Fitting a minibinder to a conserved actinomycete protein

How can a small protein cover an oily surface while also accommodating the charges around it? The target, a conserved protein from Actinomycetes, poses that problem: its site combines nonpolar helix and loop residues with positively charged arginines and lysines. The starting design is a 79-residue minibinder with three helices.

Target sequence: MSGRKFSFEVTKTSSAPAATLFRLVTDGGNWATWAKPIVAQSSWARRGDPAPGGIGAIRKLGMWPVFVQEETVEYEQDRRHVYKLVGARTPVQDYFGEVVLTPNASGGTDLRWSGSFTEKVRGTGPVMRAALGGAVRFFAGQLVKAAEREAVRR

Starting binder: SISYPEFLEFIRRAARVVAEEDEDDDDDDDDDDDDFAEAFLAILIQALASGGDDPESIDYIVKRNPKAFALLLRKIARR

Folding the sequences together gives this model.
């Protein structure tokens, strides 16, 4: 019997275009430019189709000596990105993340970033939901700030 | 330096506090600091899972992230 399933969802509104948000969040090789200090190093373990971050891409994100690897499983340009946690020795099972970008009436973008997983060790699901949810909330805030800074500079 | 038993106790306490706060979702707080602390907790939990939890690795991570560690300590201390 598999463990219990958990999920979380973060929403943000941004003045930035969907294309800017999508590029920043899917360009795994450059996550460290906006996701510091939690992601201090970022690189491609495998490039996807379309290159670099499309289907089958694996991004390696973190800070030495702790890294996660995430594989792109759905890739809809400027609209939707679905990824899963891959690799050995993970604290949860079957982690999937989803980013959905929807243009809004104000000329910006509504961001929805969600995650789901199965607890690996009985009783750890709520802890992992809180920690991973917090991490995604942190990244969503940093992403929006980075995208908005870029739009102003241009 | 942090010993392995101290690290495990820290993680246990931090995890309990963070899980309890998530269930009491009151959003009047400074969410950026809480988000940052929770992201750092996720890093530390990944270290345990991946075998990167030896004292020297933990010390390196903590020394390079003093604000995140201090914020997480403050969450634990409030309990």
């Amino acid at each position: 019997m598999s463990g219990r399933k958990f999920s979380f969802e973060v929403t943000k509104t941004s003045s930035a275009p969907a294309a800017t948000l999508f590029r920043l969040v899917t360009d795994g090789g450059n996550w460290a430019t906006w996701a510091k200090p939690i992601v201090a190093q970022s690189s491609w373990a495998r490039r996807g189709d379309p290159a670099p971050g499309g289907i089958g891409a694996i991004r390696k994100l973190g800070m030495w000596p702790v890294f996660v690897q995430e594989e792109t499983v759905e890739y809809e340009q400027d609209r939707r990105h679905v990824y899963k946690l891959v690799g050995a020795r993970t604290p949860v099972q079957d982690y999937f993340g989803e980013v959905v970008l929807t243009p809004n009436a104000s000329g910006g973008t509504d961001l929805r970033w969600s995650g789901s997983f199965t607890e690996k060790v009985r009783g750890t699901g709520p802890v992992m939901r809180a920690a991973l949810g917090g991490a995604v909330r942190f990244f969503a805030g940093q992403l929006v700030k980075a995208a908005e800074r870029e739009a102003v500079r241009r | 330096s942090i010993s392995y038993p101290e690290f495990l106790e820290f993680i246990r306490r931090a995890a309990r506090v963070v899980a309890e706060e998530d269930e009491d979702d009151d959003d009047d707080d400074d969410d950026d600091d809480d988000d940052f602390a929770e992201a750092f907790l996720a890093i530390l939990i990944q270290a345990l899972a991946s075998g990167g939890d030896d004292p020297e690795s933990i010390d390196y991570i903590v020394k390079r992230n003093p604000k995140a560690f201090a914020l997480l300590l403050r969450k634990i201390a409030r309990r």

All structures here, and all verdicts on whether binding rises, falls or holds, are computed rather than measured. Each trial makes one or more swaps in the binder, starting from the best design so far, and is compared with that design.

Trial 1. Binder Ser57, in helix 3, rests against target Pro65. Does Ser57Thr raise predicted binding?

Result: It does, and the swap is kept. Thr57 still meets Pro65, while binder Ala19 gains contact with target Pro126. Threonine's extra methyl group may fit the proline ring more snugly.

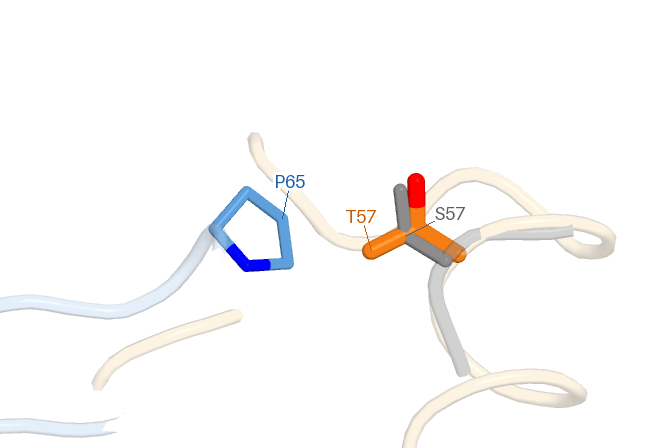
Ser57Thr beside target Pro65, with the old side chain gray, the new one orange and target residues blue. Throughout, dashed lines are the polar contacts of just the one model drawn; the description keeps to bonds found in a majority of the models.

Trial 2. Binder Asn65, in a loop, touches target Met63. Would Asn65Asp leave this binder worse at binding the target or better?

Result: Far worse, by prediction, and the swap is dropped. The binder cannot be placed reliably, so its new contacts are unknown. A negative charge may be costly beside nonpolar methionine.

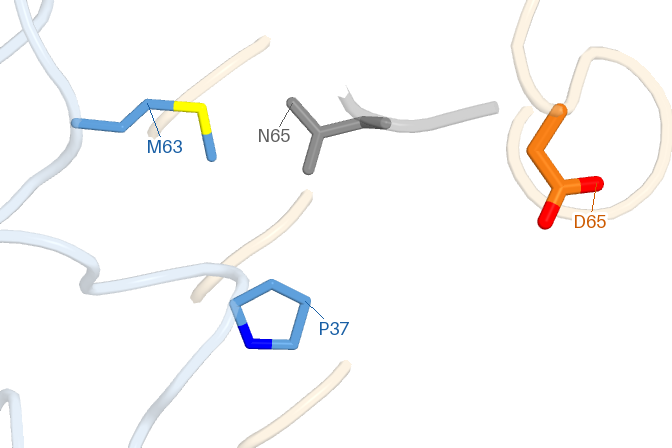
Asn65Asp laid onto the earlier design's pose, near target Pro37 and Met63.

Trial 3. Binder Val18, in helix 1, lies against target Ala130. What consequence does Val18Ile have?

Result: Predicted binding becomes weaker, so valine stays. Isoleucine touches the same alanine, and the contacts do not explain the loss.

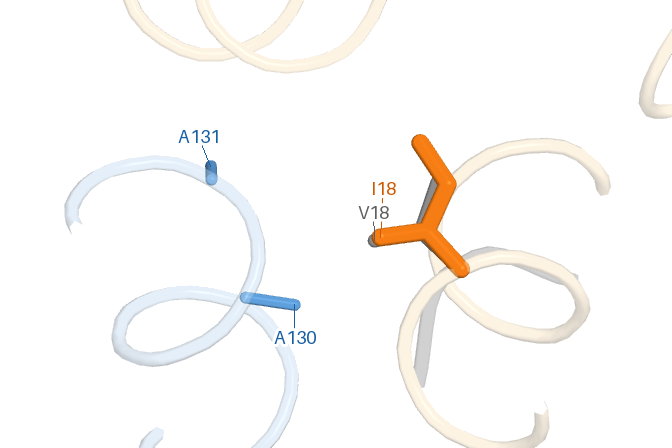
Val18Ile beside target Ala130 and Ala131.

Trial 4. Binder Asp22, in helix 1, forms a salt bridge with target Arg129 and touches Ala130. In helix 2, binder Asp32 pairs with target Lys145, and binder Asp35 pairs with target Arg137 while touching Phe138. What outcome is expected from Asp22Tyr + Asp32Glu + Asp35Asn?

Result: Binding is predicted to improve, and all three are carried forward. Tyr22 lies against Arg129 and Ala130, Glu32 keeps the salt bridge, and Asn35 hydrogen-bonds to Arg137 while still touching Phe138. Binder Asp30 also gains a salt bridge to target Lys12. Trading charges for ring packing and a neutral hydrogen bond may lower the cost of shedding water, but no single swap can be credited.

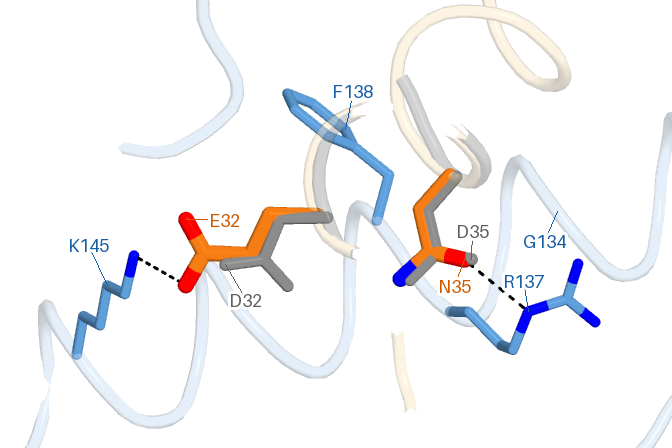
Asp35Asn and Asp32Glu with target Arg137, Phe138 and Lys145.

Trial 5. Binder Phe36, in helix 2, covers target Pro37, Ile38 and Phe138. Does Phe36Leu raise binding?

Result: It doesn't; predicted binding is about flat, and the swap is not kept. Leucine reaches the same residues, suggesting that this patch does not need an aromatic partner. Elsewhere, binder Ser50 loses its backbone hydrogen bond to target Arg89.

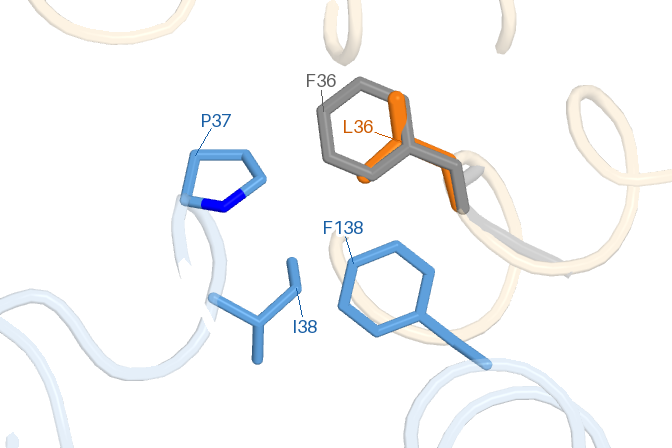
Phe36Leu against target Pro37, Ile38 and Phe138.

Trial 6. Binder Ala15, in helix 1, touches target Val127. In helix 2, binder Phe36 covers the patch just described, and binder Ile43 meets target Ile38, Met63 and Val66. With Ala15Ser + Phe36Leu + Ile43Gln, would the binder hold the target more tightly or less?

Result: Neither, by prediction, and the set is left behind. Ser15 and Leu36 keep their partners. Gln43 retains Val66, leaves Met63 and hydrogen-bonds to the backbone of Ile38. Binder Arg64 replaces Asn65 against target Met63, and binder Ile61 reaches target Val66. These gains may offset the lost packing.

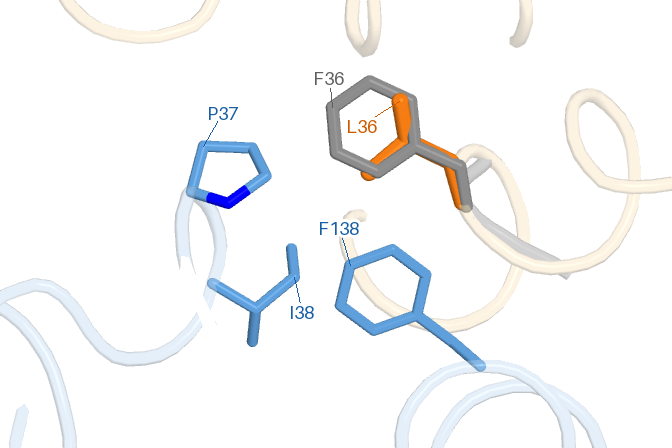
The Phe36Leu swap of this set, with target Pro37, Ile38 and Phe138.

Trial 7. Binder Ser50, in helix 2, makes a backbone hydrogen bond to target Arg89, while binder Pro55, in helix 3, has no lasting target contact. With binder Phe36 on its usual patch, what does Phe36Leu + Ser50Ala + Pro55Glu do?

Result: Predicted binding is essentially unchanged, and none is adopted. Leu36 covers the patch and Glu55 finds no steady partner. Ala50 preserves the hydrogen bond, which does not require serine's hydroxyl.

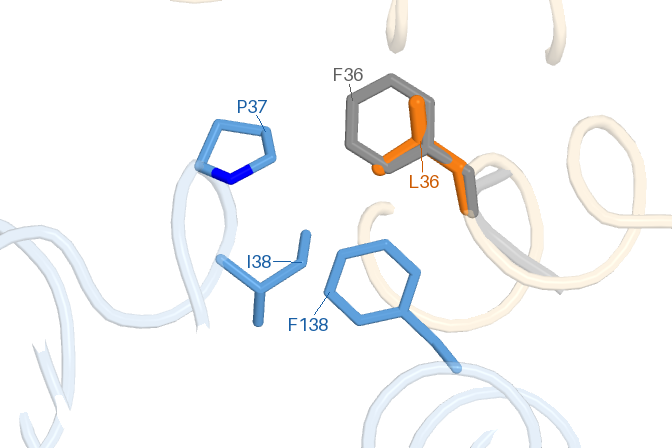
Phe36Leu from this combination, facing target Pro37, Ile38 and Phe138.

Trial 8. Binder Ala47, in helix 2, only grazes target Val66. What outcome is expected from Ala47Met?

Result: Binding is predicted to be severely impaired, so alanine stays. No dependable bound arrangement emerges. Methionine's long side chain may fit this space poorly, though there are no contacts to confirm that.

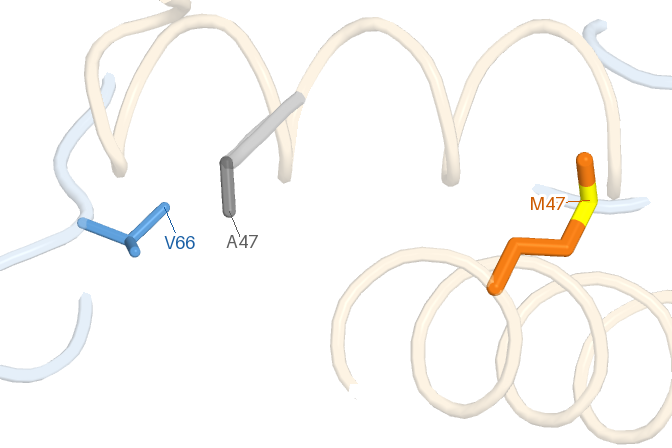
Ala47Met laid onto the earlier design's pose, beside target Val66.

Trial 9. Binder Glu38, in helix 2, touches target Gly134 and forms a salt bridge with Arg137. Binder Phe36 still covers its patch, and binder Ala47 grazes target Val66. Does Phe36Leu + Glu38Ala + Ala47Leu raise predicted binding?

Result: It does, and all three join the best design so far. Leu36 keeps its partners, Ala38 touches Gly134 without the salt bridge, and Leu47 settles against Val66. Binder Tyr22 now also reaches target Gly133 and Arg137, while binder Asn35 loses its hydrogen bond to that arginine. Phe36Leu alone is neutral, which points toward the other swaps without separating them. Branched leucine may fit where methionine does not, and alanine may leave room for the tyrosine.

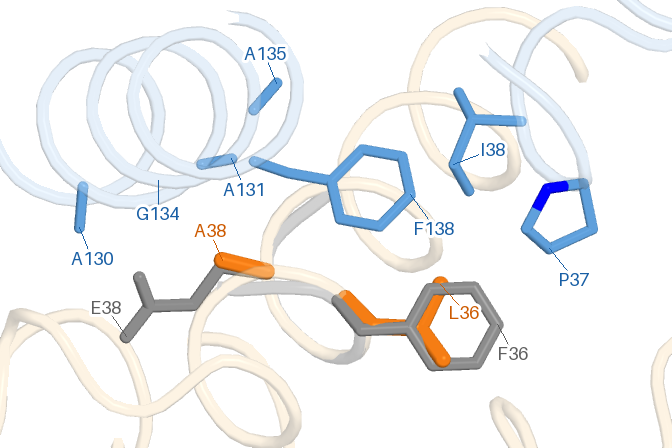
Phe36Leu and Glu38Ala with target Pro37, Ile38, Gly134 and Phe138.

Trial 10. Binder Gln46, in helix 2, touches target Val66 and Val68 and hydrogen-bonds to the backbone of target Arg89. Would Gln46Phe give a weaker binder or a stronger one?

Result: Neither, as computed, so glutamine stays. The ring keeps Val68 and reaches target Leu85, Thr90, Pro91 and Leu132, but gives up Val66 and the hydrogen bond. Wider packing may roughly repay those losses.

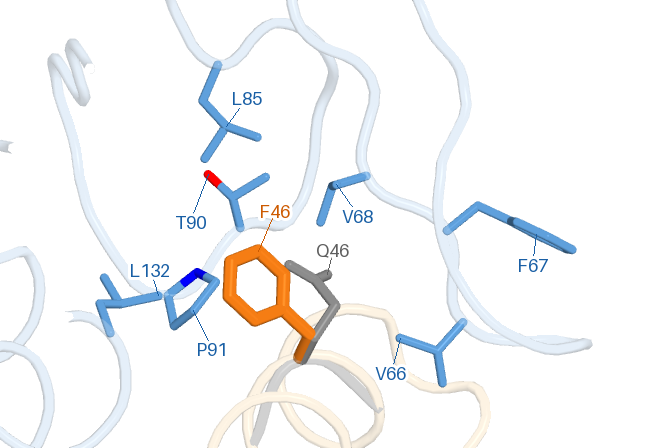
Gln46Phe among target Val66, Val68, Leu85, Thr90, Pro91 and Leu132.

Trial 11. Binder Glu9, in helix 1, has no steady target partner, and binder Ala15 touches target Val127. Binder Ile45, in helix 2, meets target Pro91 and Met128. What consequence does Glu9Asp + Ala15Ser + Ile45Leu have?

Result: Essentially none for predicted binding, and the set is dropped. Asp9 remains unengaged, Ser15 keeps Val127, and Leu45 holds Met128 but loses Pro91. These modest changes in shape and polarity appear tolerable together.

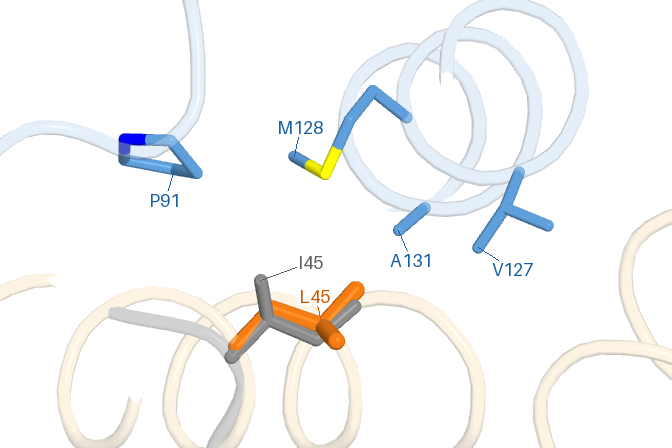
Ile45Leu near target Pro91, Val127, Met128 and Ala131.

Trial 12. Binder Val18 touches target Ala130, and binder Tyr22 spans target Arg129, Ala130, Gly133 and Arg137. Binder Ala42, in helix 2, faces target Ala131. What is expected from Val18Ile + Tyr22Gln + Ala42Met?

Result: Binding is predicted to be impaired, and none is kept. Ile18 still touches Ala130, and Gln22 retains only that residue, hydrogen-bonding to its backbone. Met42 adds target Met128 and Leu132, while binder Leu41 loses target Ala131. Val18Ile is already unfavorable alone, and removing the tyrosine ring may also cost something.

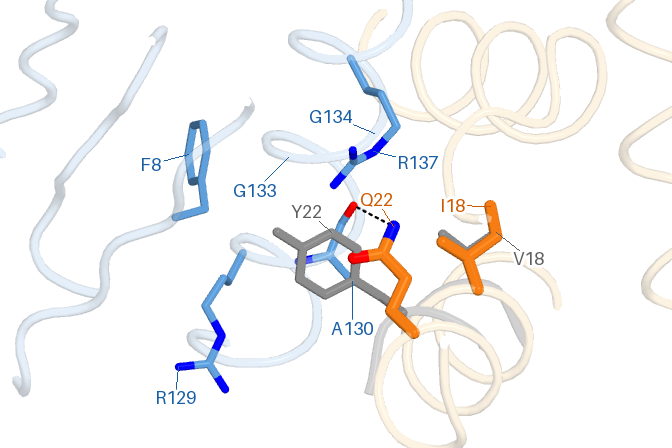
Tyr22Gln and Val18Ile with target Arg129, Ala130, Gly133 and Arg137.

Trial 13. Binder Ile43 meets target Ile38, Met63 and Val66; binder Ala49, in helix 2, touches target Pro91; and binder Asn65 touches target Met63. Does Ile43Pro + Ala49Gln + Asn65Asp raise binding?

Result: It doesn't; it lowers predicted binding sharply and is discarded. The binder's placement is too uncertain to assign contacts. Asn65Asp could suffice, given its effect alone, and proline may disrupt helix 2 because it lacks a backbone hydrogen-bond donor.

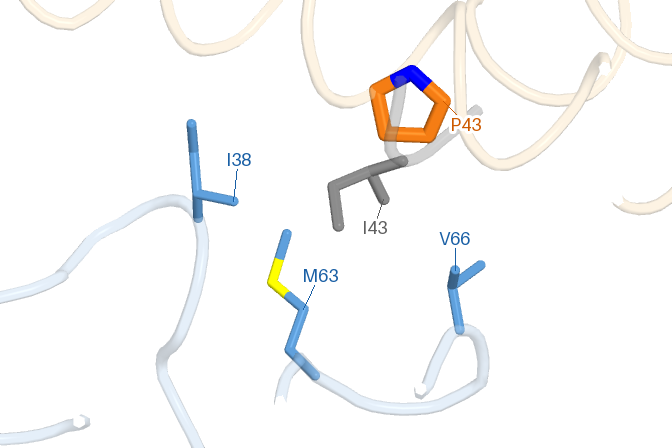
Ile43Pro with target Ile38, Met63 and Val66.

Trial 14. Binder Tyr22 lies along a target helix, and binder loop residue Asp29 touches target Arg137. Binder Ser50 makes its backbone hydrogen bond to target Arg89. Would the binder fare worse against the target with Tyr22Val + Asp29Arg + Ser50Trp, or better?

Result: Worse, by prediction, so the best design so far stands. Val22 reaches only target Ala130, and Arg29 merely brushes Arg137. Trp50 keeps the hydrogen bond and spreads over target Pro65, Val66, Phe67 and Arg89. Lost tyrosine packing and repulsion between arginines are plausible causes, though neither is isolated.

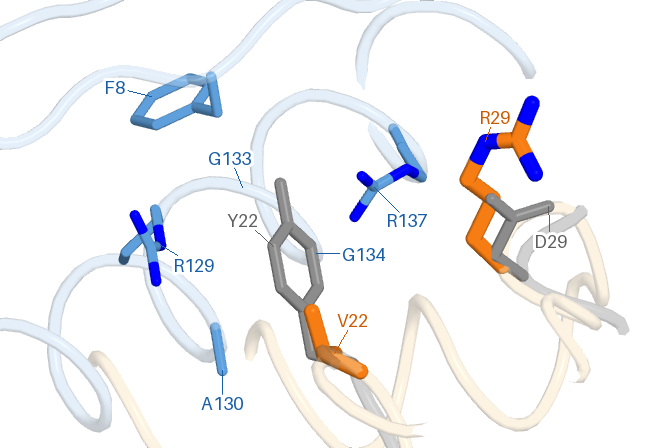
Tyr22Val and Asp29Arg with target Arg129, Ala130, Gly133 and Arg137.

Trial 15. Binder Asp27, in the acidic loop, makes no persistent target contact. What does Asp27Gly do to binding?

Result: Predicted binding stays about the same, and aspartate remains. Glycine finds no partner either, suggesting that this side chain contributes little to the interface.

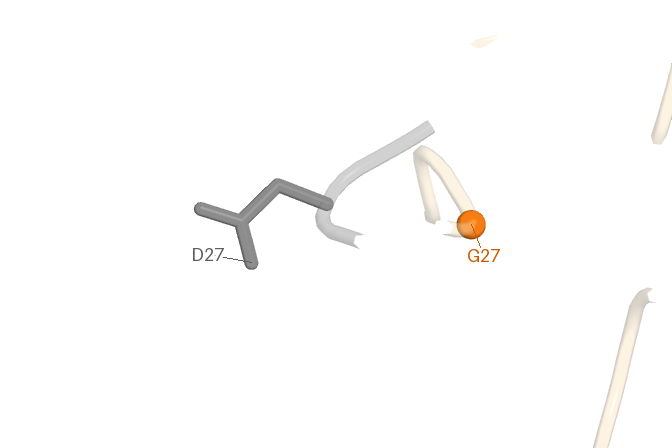
Asp27Gly, with the old binder laid onto the new pose and no target residue close enough to draw.

Trial 16. Binder Leu36 covers target Pro37, Ile38 and Phe138, while binder Ala49 and Asn65 touch target Pro91 and Met63, respectively. What outcome is expected from Leu36Glu + Ala49Val + Asn65Trp?

Result: Binding is predicted to be greatly impaired, and the swaps are dropped. No trustworthy complex emerges. Placing glutamate's charge on an oily patch is a likely cause, although the bulkier valine and tryptophan may contribute.

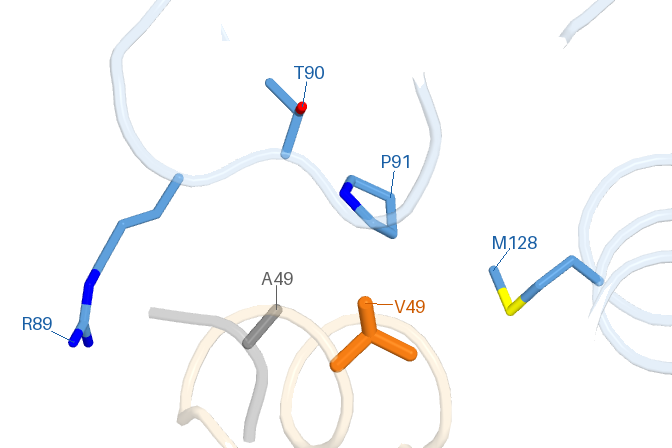
Ala49Val near target Arg89, Thr90, Pro91 and Met128.

The overall best design comes from trial 9. It carries Asp22Tyr + Asp32Glu + Asp35Asn + Phe36Leu + Glu38Ala + Ala47Leu + Ser57Thr, has a confidently modelled interface, and is predicted to bind far better than the start.

Final binder: SISYPEFLEFIRRAARVVAEEYEDDDDDDDDEDDNLAAAFLAILIQLLASGGDDPETIDYIVKRNPKAFALLLRKIARR

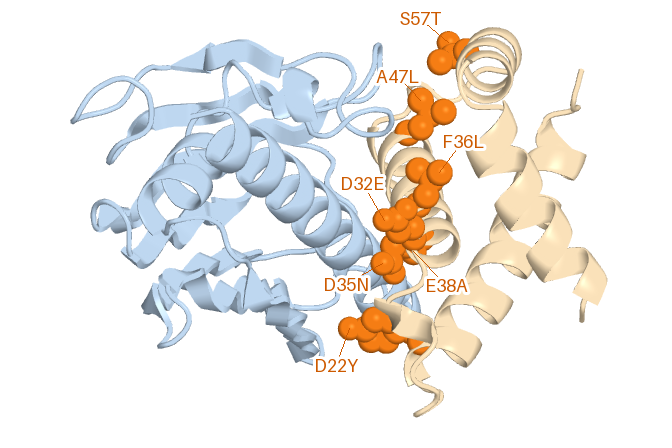
The whole final complex, with the target pale blue, the binder pale orange and side chains that differ from the start as orange spheres.

What does this target want from a binder? The predictions favor a largely nonpolar face on helix 2. Binder Leu36 covers target Pro37, Ile38 and Phe138, as phenylalanine does equally well. Binder Ile43 and Leu47 meet target Val66, binder Ile45 meets target Pro91 and Met128, and alanines at binder positions 38, 39 and 42 sit close against the target helix. Binder position 46 accepts either a hydrogen-bonding glutamine or a phenylalanine ring.

Around that face, the favored binder has Val18 against target Ala130, the broad ring of Tyr22 reaching target Arg129 and Arg137, neutral Asn35 beside target Phe138, and Thr57 on target Pro65. Binder Glu23, Asp30 and Glu32 pair with target Arg129, Lys12 and Lys145, respectively. Among the retained swaps, only Ser57Thr shows a predicted benefit on its own.

The predictions argue directly against isoleucine at binder position 18, methionine at 47 and aspartate at 65. With less certainty, because the evidence comes from combined swaps, they also disfavor a negative charge at 36, proline at 43, arginine at 29 and smaller replacements for Tyr22.